# Reading an antibody interface with an mRNA interferase

The target is an mRNA interferase from Bacteroidota, possibly a single domain of it: MDIKQYDIYWVTLDPTVGSEMRKTRPCVIISPDEMNNYIGTVIIAPLTSTIRLYPSRINYKLDGRSCTIALDQIKTIDKSRLQSKISHLGLITIKQIKQAMEDIFCK

The starting binder is an antibody Fv: VH: QVQLQQPGTDLVKPGASVKLSCKASGYISIKWSFHWVKQRPGQGLEWIGNIELRDGKINQNEKFKNKATLTVDKSSSTAYMHLSSLTSEDSAVYYCAIRQGANNYWGQGTTLTVSS VL: DIVMTQSQKFMSTSVGDRVSVTCKASQNINDSLAWYQQKPGQSPKALIYSAENRYSGVPDRFTGSGSGTDFTLTISDVQSEDLTEYFCEQTYSRVWTFGGGTKLEIK

The predicted pose of the binder on its target:
Amino acid sequence: MDIKQYDIYWVTLDPTVGSEMRKTRPCVIISPDEMNNYIGTVIIAPLTSTIRLYPSRINYKLDGRSCTIALDQIKTIDKSRLQSKISHLGLITIKQIKQAMEDIFCK
Amino acid sequence: QVQLQQPGTDLVKPGASVKLSCKASGYISIKWSFHWVKQRPGQGLEWIGNIELRDGKINQNEKFKNKATLTVDKSSSTAYMHLSSLTSEDSAVYYCAIRQGANNYWGQGTTLTVSS
Amino acid sequence: DIVMTQSQKFMSTSVGDRVSVTCKASQNINDSLAWYQQKPGQSPKALIYSAENRYSGVPDRFTGSGSGTDFTLTISDVQSEDLTEYFCEQTYSRVWTFGGGTKLEIK
Repeated sequence: MDIKQYDIYWVTLDPTVGSEMRKTRPCVIISPDEMNNYIGTVIIAPLTSTIRLYPSRINYKLDGRSCTIALDQIKTIDKSRLQSKISHLGLITIKQIKQAMEDIFCK
Repeated sequence: QVQLQQPGTDLVKPGASVKLSCKASGYISIKWSFHWVKQRPGQGLEWIGNIELRDGKINQNEKFKNKATLTVDKSSSTAYMHLSSLTSEDSAVYYCAIRQGANNYWGQGTTLTVSS
Repeated sequence: DIVMTQSQKFMSTSVGDRVSVTCKASQNINDSLAWYQQKPGQSPKALIYSAENRYSGVPDRFTGSGSGTDFTLTISDVQSEDLTEYFCEQTYSRVWTFGGGTKLEIK
């Protein structure tokens, strides 16, 4: 599996308990390719349909559908939780993510 | 690896209706959308609309609101487009496509001829 | 609806040249732009998504650029099979729209 930074994947975030179906959510790979190639885990930010005006949230259109990239909900997951690739971010959104991450973590 | 199968031709009379089909095979996610595109001879591409396989949600070009009705059969992974009140303006190639982010697959198109 | 304009309906070029096809959106669509190639009698073939990302199997000579309202598809080292028609398409809104197309012809 060739996992690239800023790919969007379907990700199984939490195992269900009992008979419930597993839930998947679109997530952006935010870990760099160097990590993605050498470690059994990746770092992701989920996409949510809930619109919040936080500095840690990046508005995005996935095939014309409004959503947000939640940089305040980044987490490390095992690669086995990655299902299928949906897409790859464009340069505008990548720039917004980089700026937001700097503003949040690199003051 | 994903293939979309469309009938090659269909010949119909003015005033009639037709139901065009698009059957998907291979790896199919129920979260993918089927798109329909019209192309008249020698003309450009015209987006008609899409329908999501999972829940049947439709987005549609207003131009086709009273012309085209989109449906999907989830169990057979088949999309349908019903065209009503056919005129010569409806003579075209109709493509179906699966277009979801980095996933983009096209059928070969159905050539519809509306003729007396 | 978002109107996509390809101002040049026809462009002349020669094999081995570098040619650029332009597309203008009637409003800001960020990077939500796709490029398609269509040969006579064939279905469209997707080349570029998110303005700059090549689909798998698309040759490196096809390069997308631009954001906002102004977009360009550049073909370097034009091959004879590239002398066909190109369409842009916005995927920013829930109602998608194509440009009018640009046909590349031999000079």

Binder residues carry H: for the heavy chain or L: for the light chain, numbered sequentially along each. Target residues have no prefix. The site includes strand residues W10, Y60, K61, R65 and I86 to H88, loop residues D63, G64, K85, L89 and G90, and helical residues L91 to T93.

All structures here are computed, and every effect on binding is a prediction, not a measurement. Each trial is compared with the template, the best design up to that point.

## Trial 1: What does H:N103->Y do?

The variant ranks lower. In CDR-H3, asparagine only grazes K85 and I86, whereas tyrosine rests against K85 and hydrogen-bonds to its backbone. These added contacts do not explain the decline.

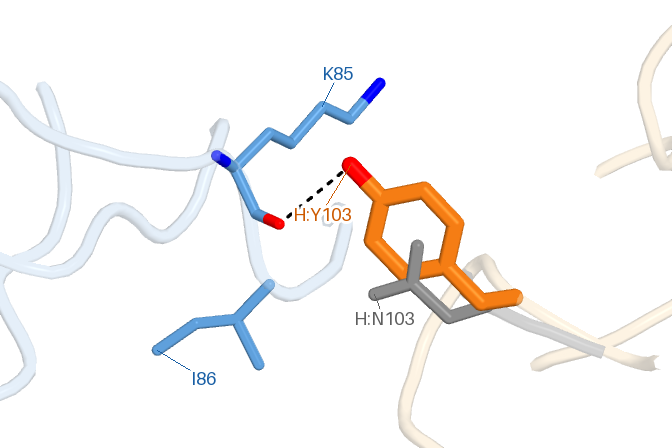
H:N103->Y beside K85 and I86, with the old side chain gray, the new one orange and target residues blue. Only one of the repeated predictions is pictured each time, with dashes for its possible hydrogen bonds; some don't hold up in repeat predictions, and the text doesn't count them.

## Trial 2: How do L:N53->I and L:Y92->S fare?

Predicted affinity is far lower, and no reliable pose emerges. In the template, L:N53 of CDR-L2 hydrogen-bonds to the backbone of H88 and L89, and L:Y92 of CDR-L3 lies against K61. Isoleucine has no polar side-chain group and serine has no ring, so either loss could matter.

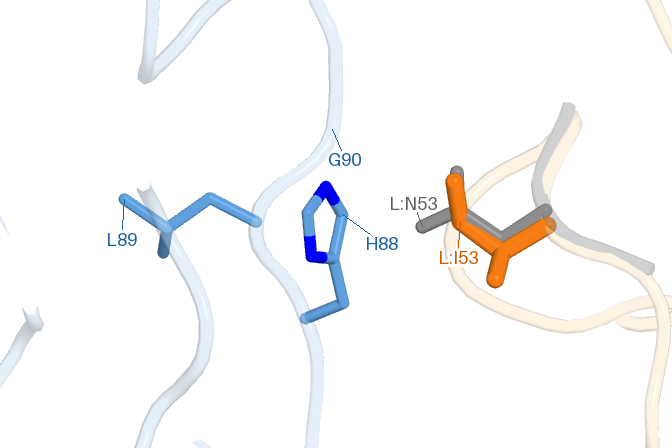
L:N53->I near H88, L89 and G90.

## Trial 3: What follows from L:E52->D?

This substitution is predicted to be beneficial, and the variant becomes the template. Glutamate in CDR-L2 simply contacts L91. Aspartate also touches G90 and hydrogen-bonds to the L91 backbone. Nearby, L:D31 trades its bond to I92 for bonds to the backbone and side chain of T93, and L:Y49 gains contact with S87.

The charge is unchanged, so length probably matters. Backbone NH groups at the start of a helix often lack partners, and a short acidic side chain is well suited to capping them.

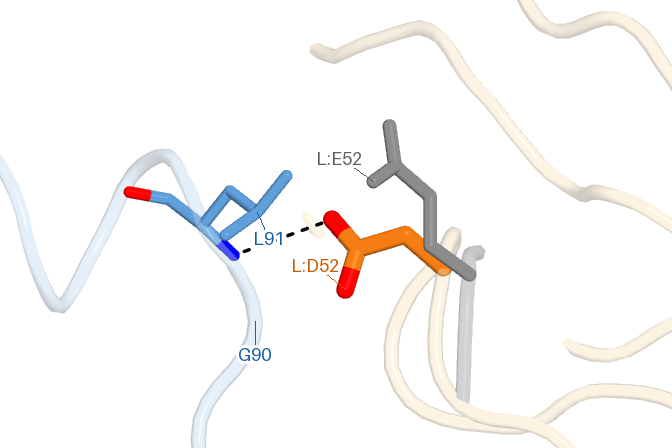
L:E52->D beside G90 and L91.

## Trial 4: What about H:E52->Y, H:Q100->G, H:N103->Y and L:R94->F?

Together they rank far lower. H:Y52 in CDR-H2 replaces a salt bridge to R65 with packing, H:G100 loses a faint contact with W10, and H:Y103 only brushes I86. L:F94 sits closer against G64 than arginine does, but L:D52 loses G90. Glycine may loosen CDR-H3, though no substitution is isolated.

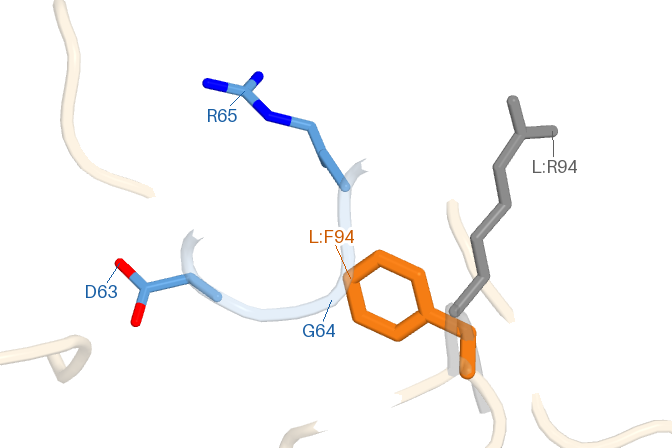
L:R94->F near D63, G64 and R65.

## Trial 5: What is the effect of H:G101->D?

The variant is predicted to bind much more weakly. This CDR-H3 glycine hydrogen-bonds through its backbone to D63. Aspartate gains a hydrogen bond and packing with S87, but loses the D63 bond and puts two negative charges close together. Repulsion is a likely cost, and crowding may add to it.

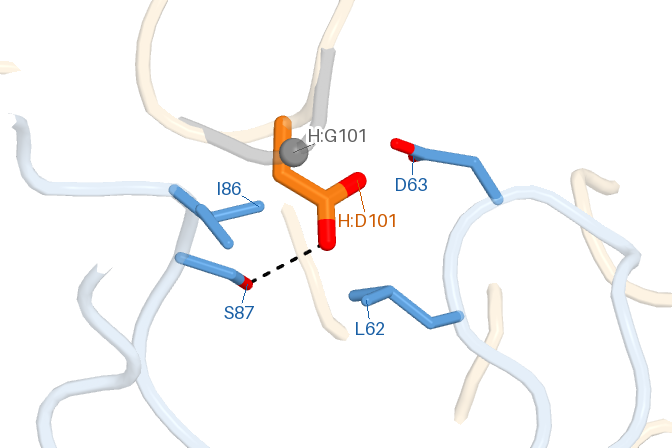
H:G101->D among L62, D63, I86 and S87.

## Trial 6: How do H:G101->Y, L:S32->G, L:D52->T and L:Y92->L perform?

The combination is far inferior by the score, and its placement is uncertain. It puts a ring where glycine meets D63, removes the aspartate bonded to L91, and alters two residues facing K61. Crowding at H:101 is one of several plausible causes.

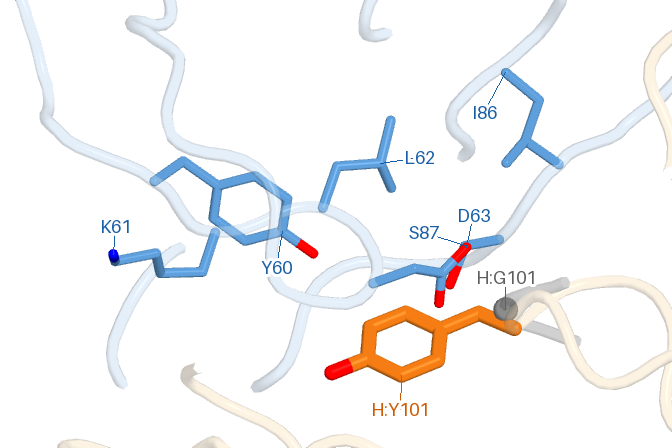
H:G101->Y overlaid on the template's pose, near K61, D63, I86 and S87.

## Trial 7: What comes of H:E52->P, H:G101->R, H:N103->D and L:R94->S?

Predicted affinity is much lower, with no dependable pose. Proline cannot keep the R65 salt bridge, while H:N103 and L:R94 have only marginal contacts to lose. Arginine might seem a partner for D63, but it is far bulkier than glycine. Opposite charge at H:101 is not enough in this combination.

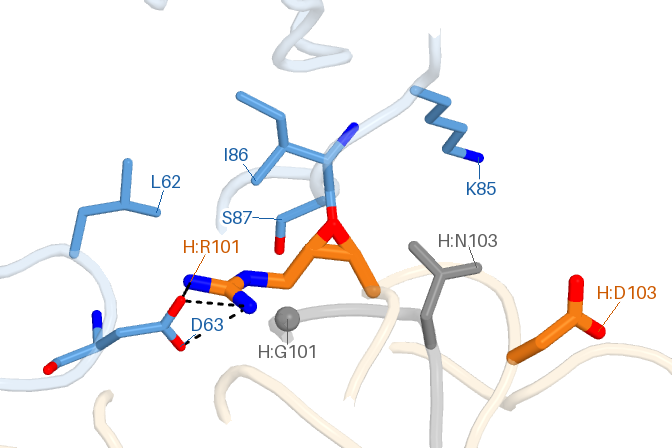
H:G101->R and H:N103->D near D63, K85, I86 and S87.

## Trial 8: Where do L:Y49->H, L:S50->F, L:Y92->Q and L:W96->K lead?

The set is predicted to be strongly deleterious, and the docking is unresolved. In the template, three aromatic residues provide packing: framework L:Y49 on S87 and H88, L:Y92 on K61, and L:W96 on D63. All three change, while phenylalanine replaces a small serine bonded to the H88 backbone. The fit may suffer at several points.

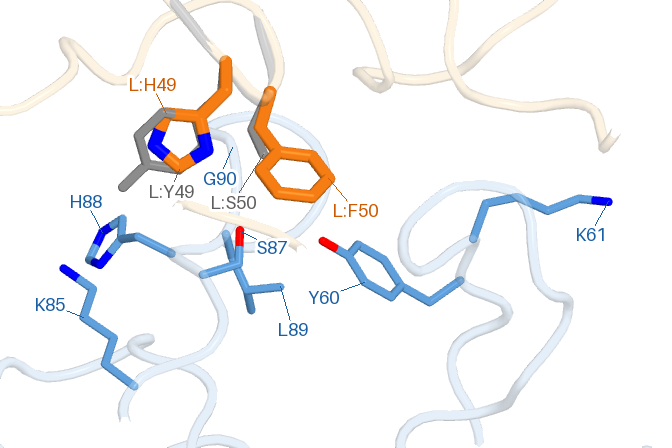
L:S50->F and L:Y49->H overlaid on the template's pose, near S87, H88 and L89.

## Trial 9: What happens with L:N53->D and L:T91->S?

The pair ranks far lower and yields no trustworthy pose. L:N53 touches H88 and bonds to the backbone of H88 and L89. Aspartate has a similar shape but cannot donate a side-chain hydrogen bond, which may matter here. Serine also removes a methyl group from L:T91, whose backbone pairs with G64, so the cause is ambiguous.

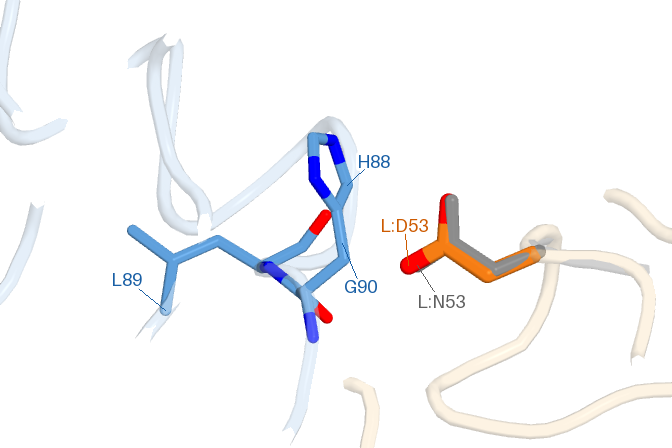
L:N53->D overlaid on the template's pose, near H88, L89 and G90.

## Trial 10: How do H:G101->D, H:A102->L, L:Y49->T and L:R94->T compare?

This variant is far inferior by the score, and cannot be placed reliably. It repeats the aspartate that is costly alone in trial 5. It also enlarges H:A102, whose backbone pairs with I86, and removes the ring covering S87 and H88. L:R94 contributes little direct contact beforehand.

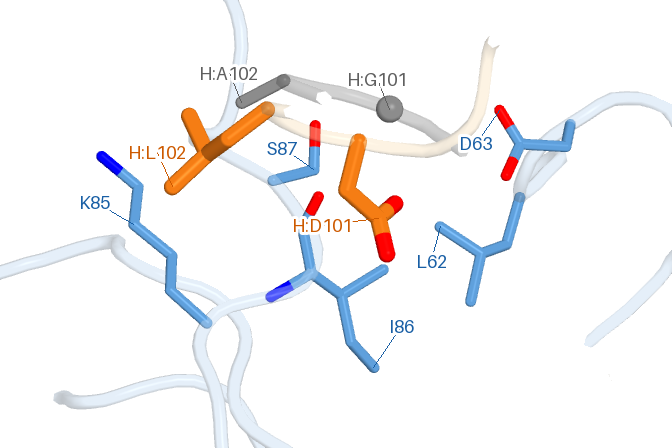
H:G101->D and H:A102->L overlaid on the template's pose, near D63, K85, I86 and S87.

## Trial 11: What do L:N30->G, L:Y49->P, L:D52->E and L:S93->I change?

Predicted affinity is far lower. Glycine loses the L:N30 bond to T93, proline gives up S87 and H88, and glutamate retains only packing on L91. L:I93 merely grazes K61. L:D31 also loses its T93 bonds, and L:N53 its bond to H88. Although CDR-H3 gains contacts with W10 and S87, the eroded light-chain network probably outweighs them.

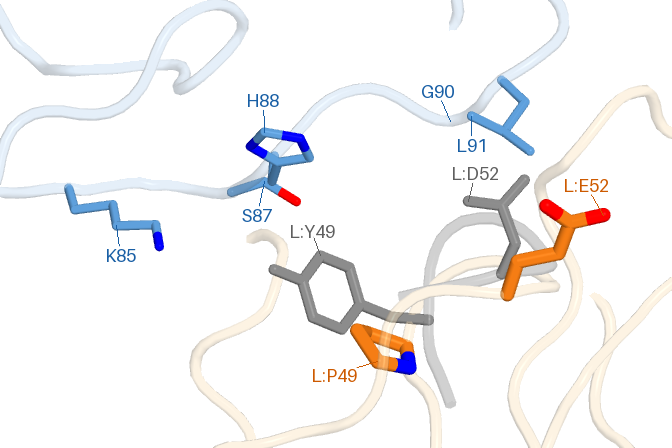
L:D52->E and L:Y49->P near S87, H88, G90 and L91.

## Trial 12: What results from H:K31->I, L:S50->Y, L:D52->F and L:R94->E?

The variant is predicted to bind far more weakly, and its pose is undetermined. Large rings replace two small CDR-L2 residues that bond to the backbone at H88 and L91, plausibly obstructing a close approach. Changing H:K31 beside W10 and reversing the charge at L:94 could also contribute.

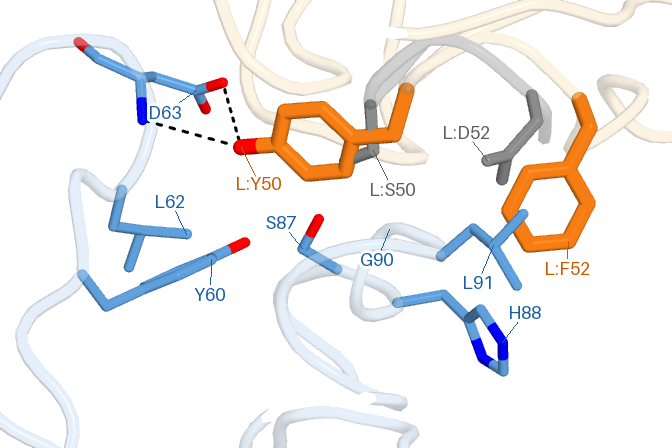
L:S50->Y and L:D52->F near H88, G90 and L91.

## Trial 13: What do H:K31->Y and L:N30->S bring?

Predicted affinity is higher, and both substitutions enter the template. In CDR-H1, tyrosine packs against W10 as lysine does, perhaps offering the indole a broader, more rigid surface. H:Q100 gains a hydrogen bond to W10. In CDR-L1, serine gives up the asparagine's bond to T93, showing that this bond is dispensable here. Neither substitution can claim the gain alone.

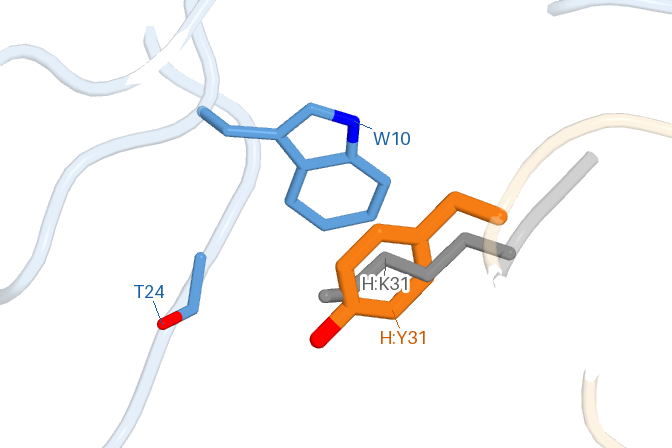
H:K31->Y near W10 and T24.

## Trial 14: What is the outcome of H:E52->W and H:Q100->M?

The pair is predicted to be about neutral, so the template stays. Tryptophan replaces the R65 salt bridge with packing. Methionine keeps contact with W10 and I86 but lacks glutamine's hydrogen bond to W10. Packing may compensate for the polar interactions, or the two substitutions may offset each other.

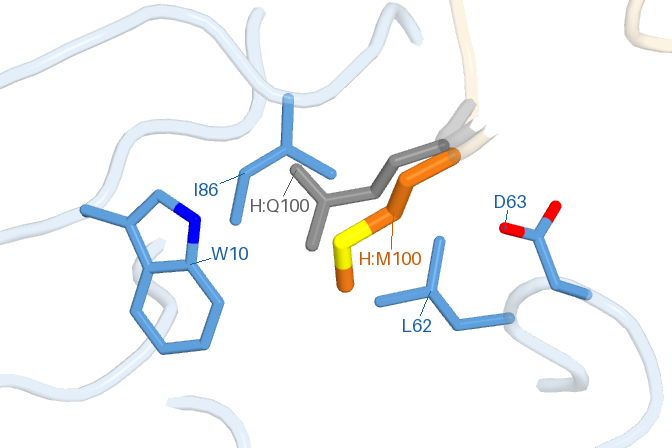
H:Q100->M among W10, L62, D63 and I86.

## Trial 15: What does L:T91->D do?

It is predicted to be deleterious. The backbone bond from CDR-L3 to G64 survives, but the new carboxylate lies near D63. L:W96 loses its contact with D63, while L:R94 gains one with R65. As in trial 5, D63 appears to disfavor an acidic neighbor.

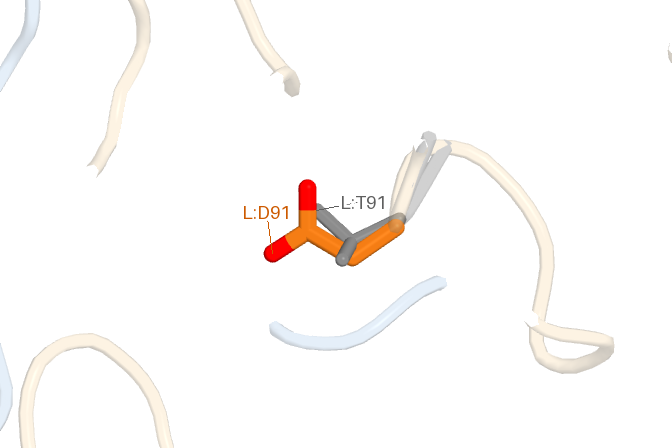
L:T91->D, with no target residue close enough to be drawn.

## Trial 16: How do H:A102->V and L:D52->V fare?

The variant ranks lower. H:V102 keeps the backbone pairing with I86 and adds packing on K85 and I86. L:V52 still touches L91 but loses the hydrogen bond and the G90 contact. H:Q100 and H:N103 lose their bonds to W10 and K85, while L:D31 regains one to I92. The extra nonpolar contact seems not to repay these losses.

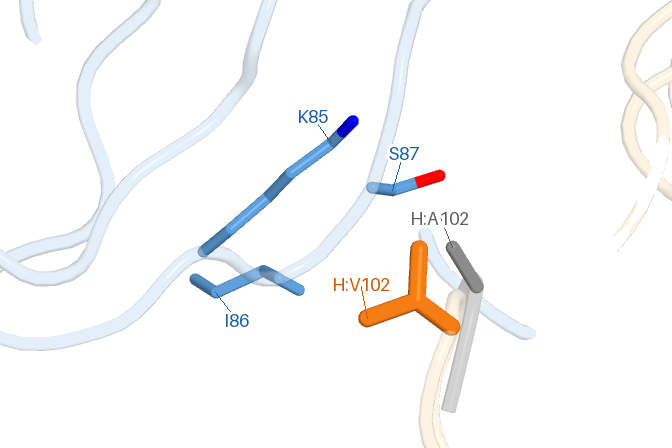
H:A102->V beside K85, I86 and S87.

## Trial 17: What follows from H:E52->Q and L:T91->S?

Predicted affinity is much lower. Glutamine hardly reaches R65, providing neither a salt bridge nor a ring's packing, and H:Q100 loses its W10 bond. Serine preserves the G64 backbone pairing. Since it also appears in trial 9, threonine's methyl group may help shape the loop, but neither trial isolates it.

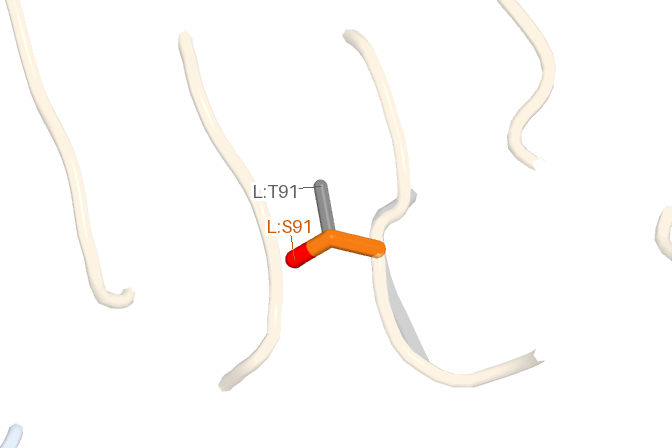
L:T91->S, with no target residue near enough to be shown.

## Trial 18: What about H:E52->Y, H:N103->Y, L:A51->M and L:W96->F?

The combination is superior by the score and becomes the template. H:Y52 exchanges the salt bridge for packing on R65, an arrangement that suits an aromatic ring and a cation. H:Y103 keeps the K85 backbone bond and adds packing on K85 and I86. L:M51 reaches the nonpolar I92, where alanine has no steady contact, and L:F96 maintains contact with D63.

L:D31 gains a bond to I92, while the H:Q100 bond to W10 and the contacts of L:D52 with G90 and L:S67 with I92 disappear. Both tyrosines also occur in trial 4, and H:Y103 ranks lower alone, so the credit belongs to the combination in this template.

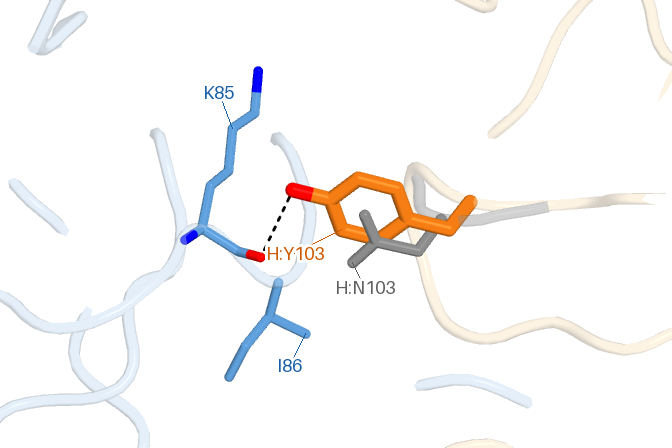
H:N103->Y beside K85 and I86.

## The resulting design

The best design overall carries the substitutions from trials 3, 13 and 18. It ranks far higher than the start, and its interface is modeled with confidence.

Its sequence is: VH: QVQLQQPGTDLVKPGASVKLSCKASGYISIYWSFHWVKQRPGQGLEWIGNIYLRDGKINQNEKFKNKATLTVDKSSSTAYMHLSSLTSEDSAVYYCAIRQGAYNYWGQGTTLTVSS VL: DIVMTQSQKFMSTSVGDRVSVTCKASQNISDSLAWYQQKPGQSPKALIYSMDNRYSGVPDRFTGSGSGTDFTLTISDVQSEDLTEYFCEQTYSRVFTFGGGTKLEIK

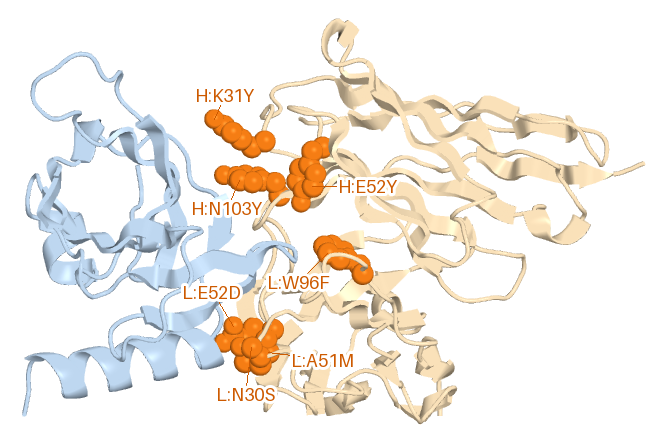
The final complex, with the target pale blue, the binder pale orange and side chains that differ from the start as orange spheres.

## What this target wants from a binder

The predictions favor small polar side chains along the backbone from H88 to T93: L:S50, L:N53, L:D52 and L:D31. The clearest single gain is aspartate over glutamate at L:52. Every variant placing a nonpolar or aromatic residue at L:50, L:52 or L:53 ranks lower, though always alongside other substitutions.

They also favor keeping the backbone bonds from H:G101 to D63, H:A102 to I86 and L:T91 to G64. Glycine, alanine and threonine remain the best-supported choices there, and acidic substitutions near D63 are best avoided.

Around these bonds, the preferred design uses aromatic packing: H:Y31 on W10, H:Y52 on R65, H:Y103 on K85 and I86, L:Y49 on S87 and H88, L:Y92 on K61, and L:F96 on D63. L:M51 adds nonpolar contact with I92, and H:Q100 rests on I86. R65 seems to accept either an acid or a ring at H:52. These preferences come mostly from combinations, and added contacts alone do not guarantee higher predicted affinity.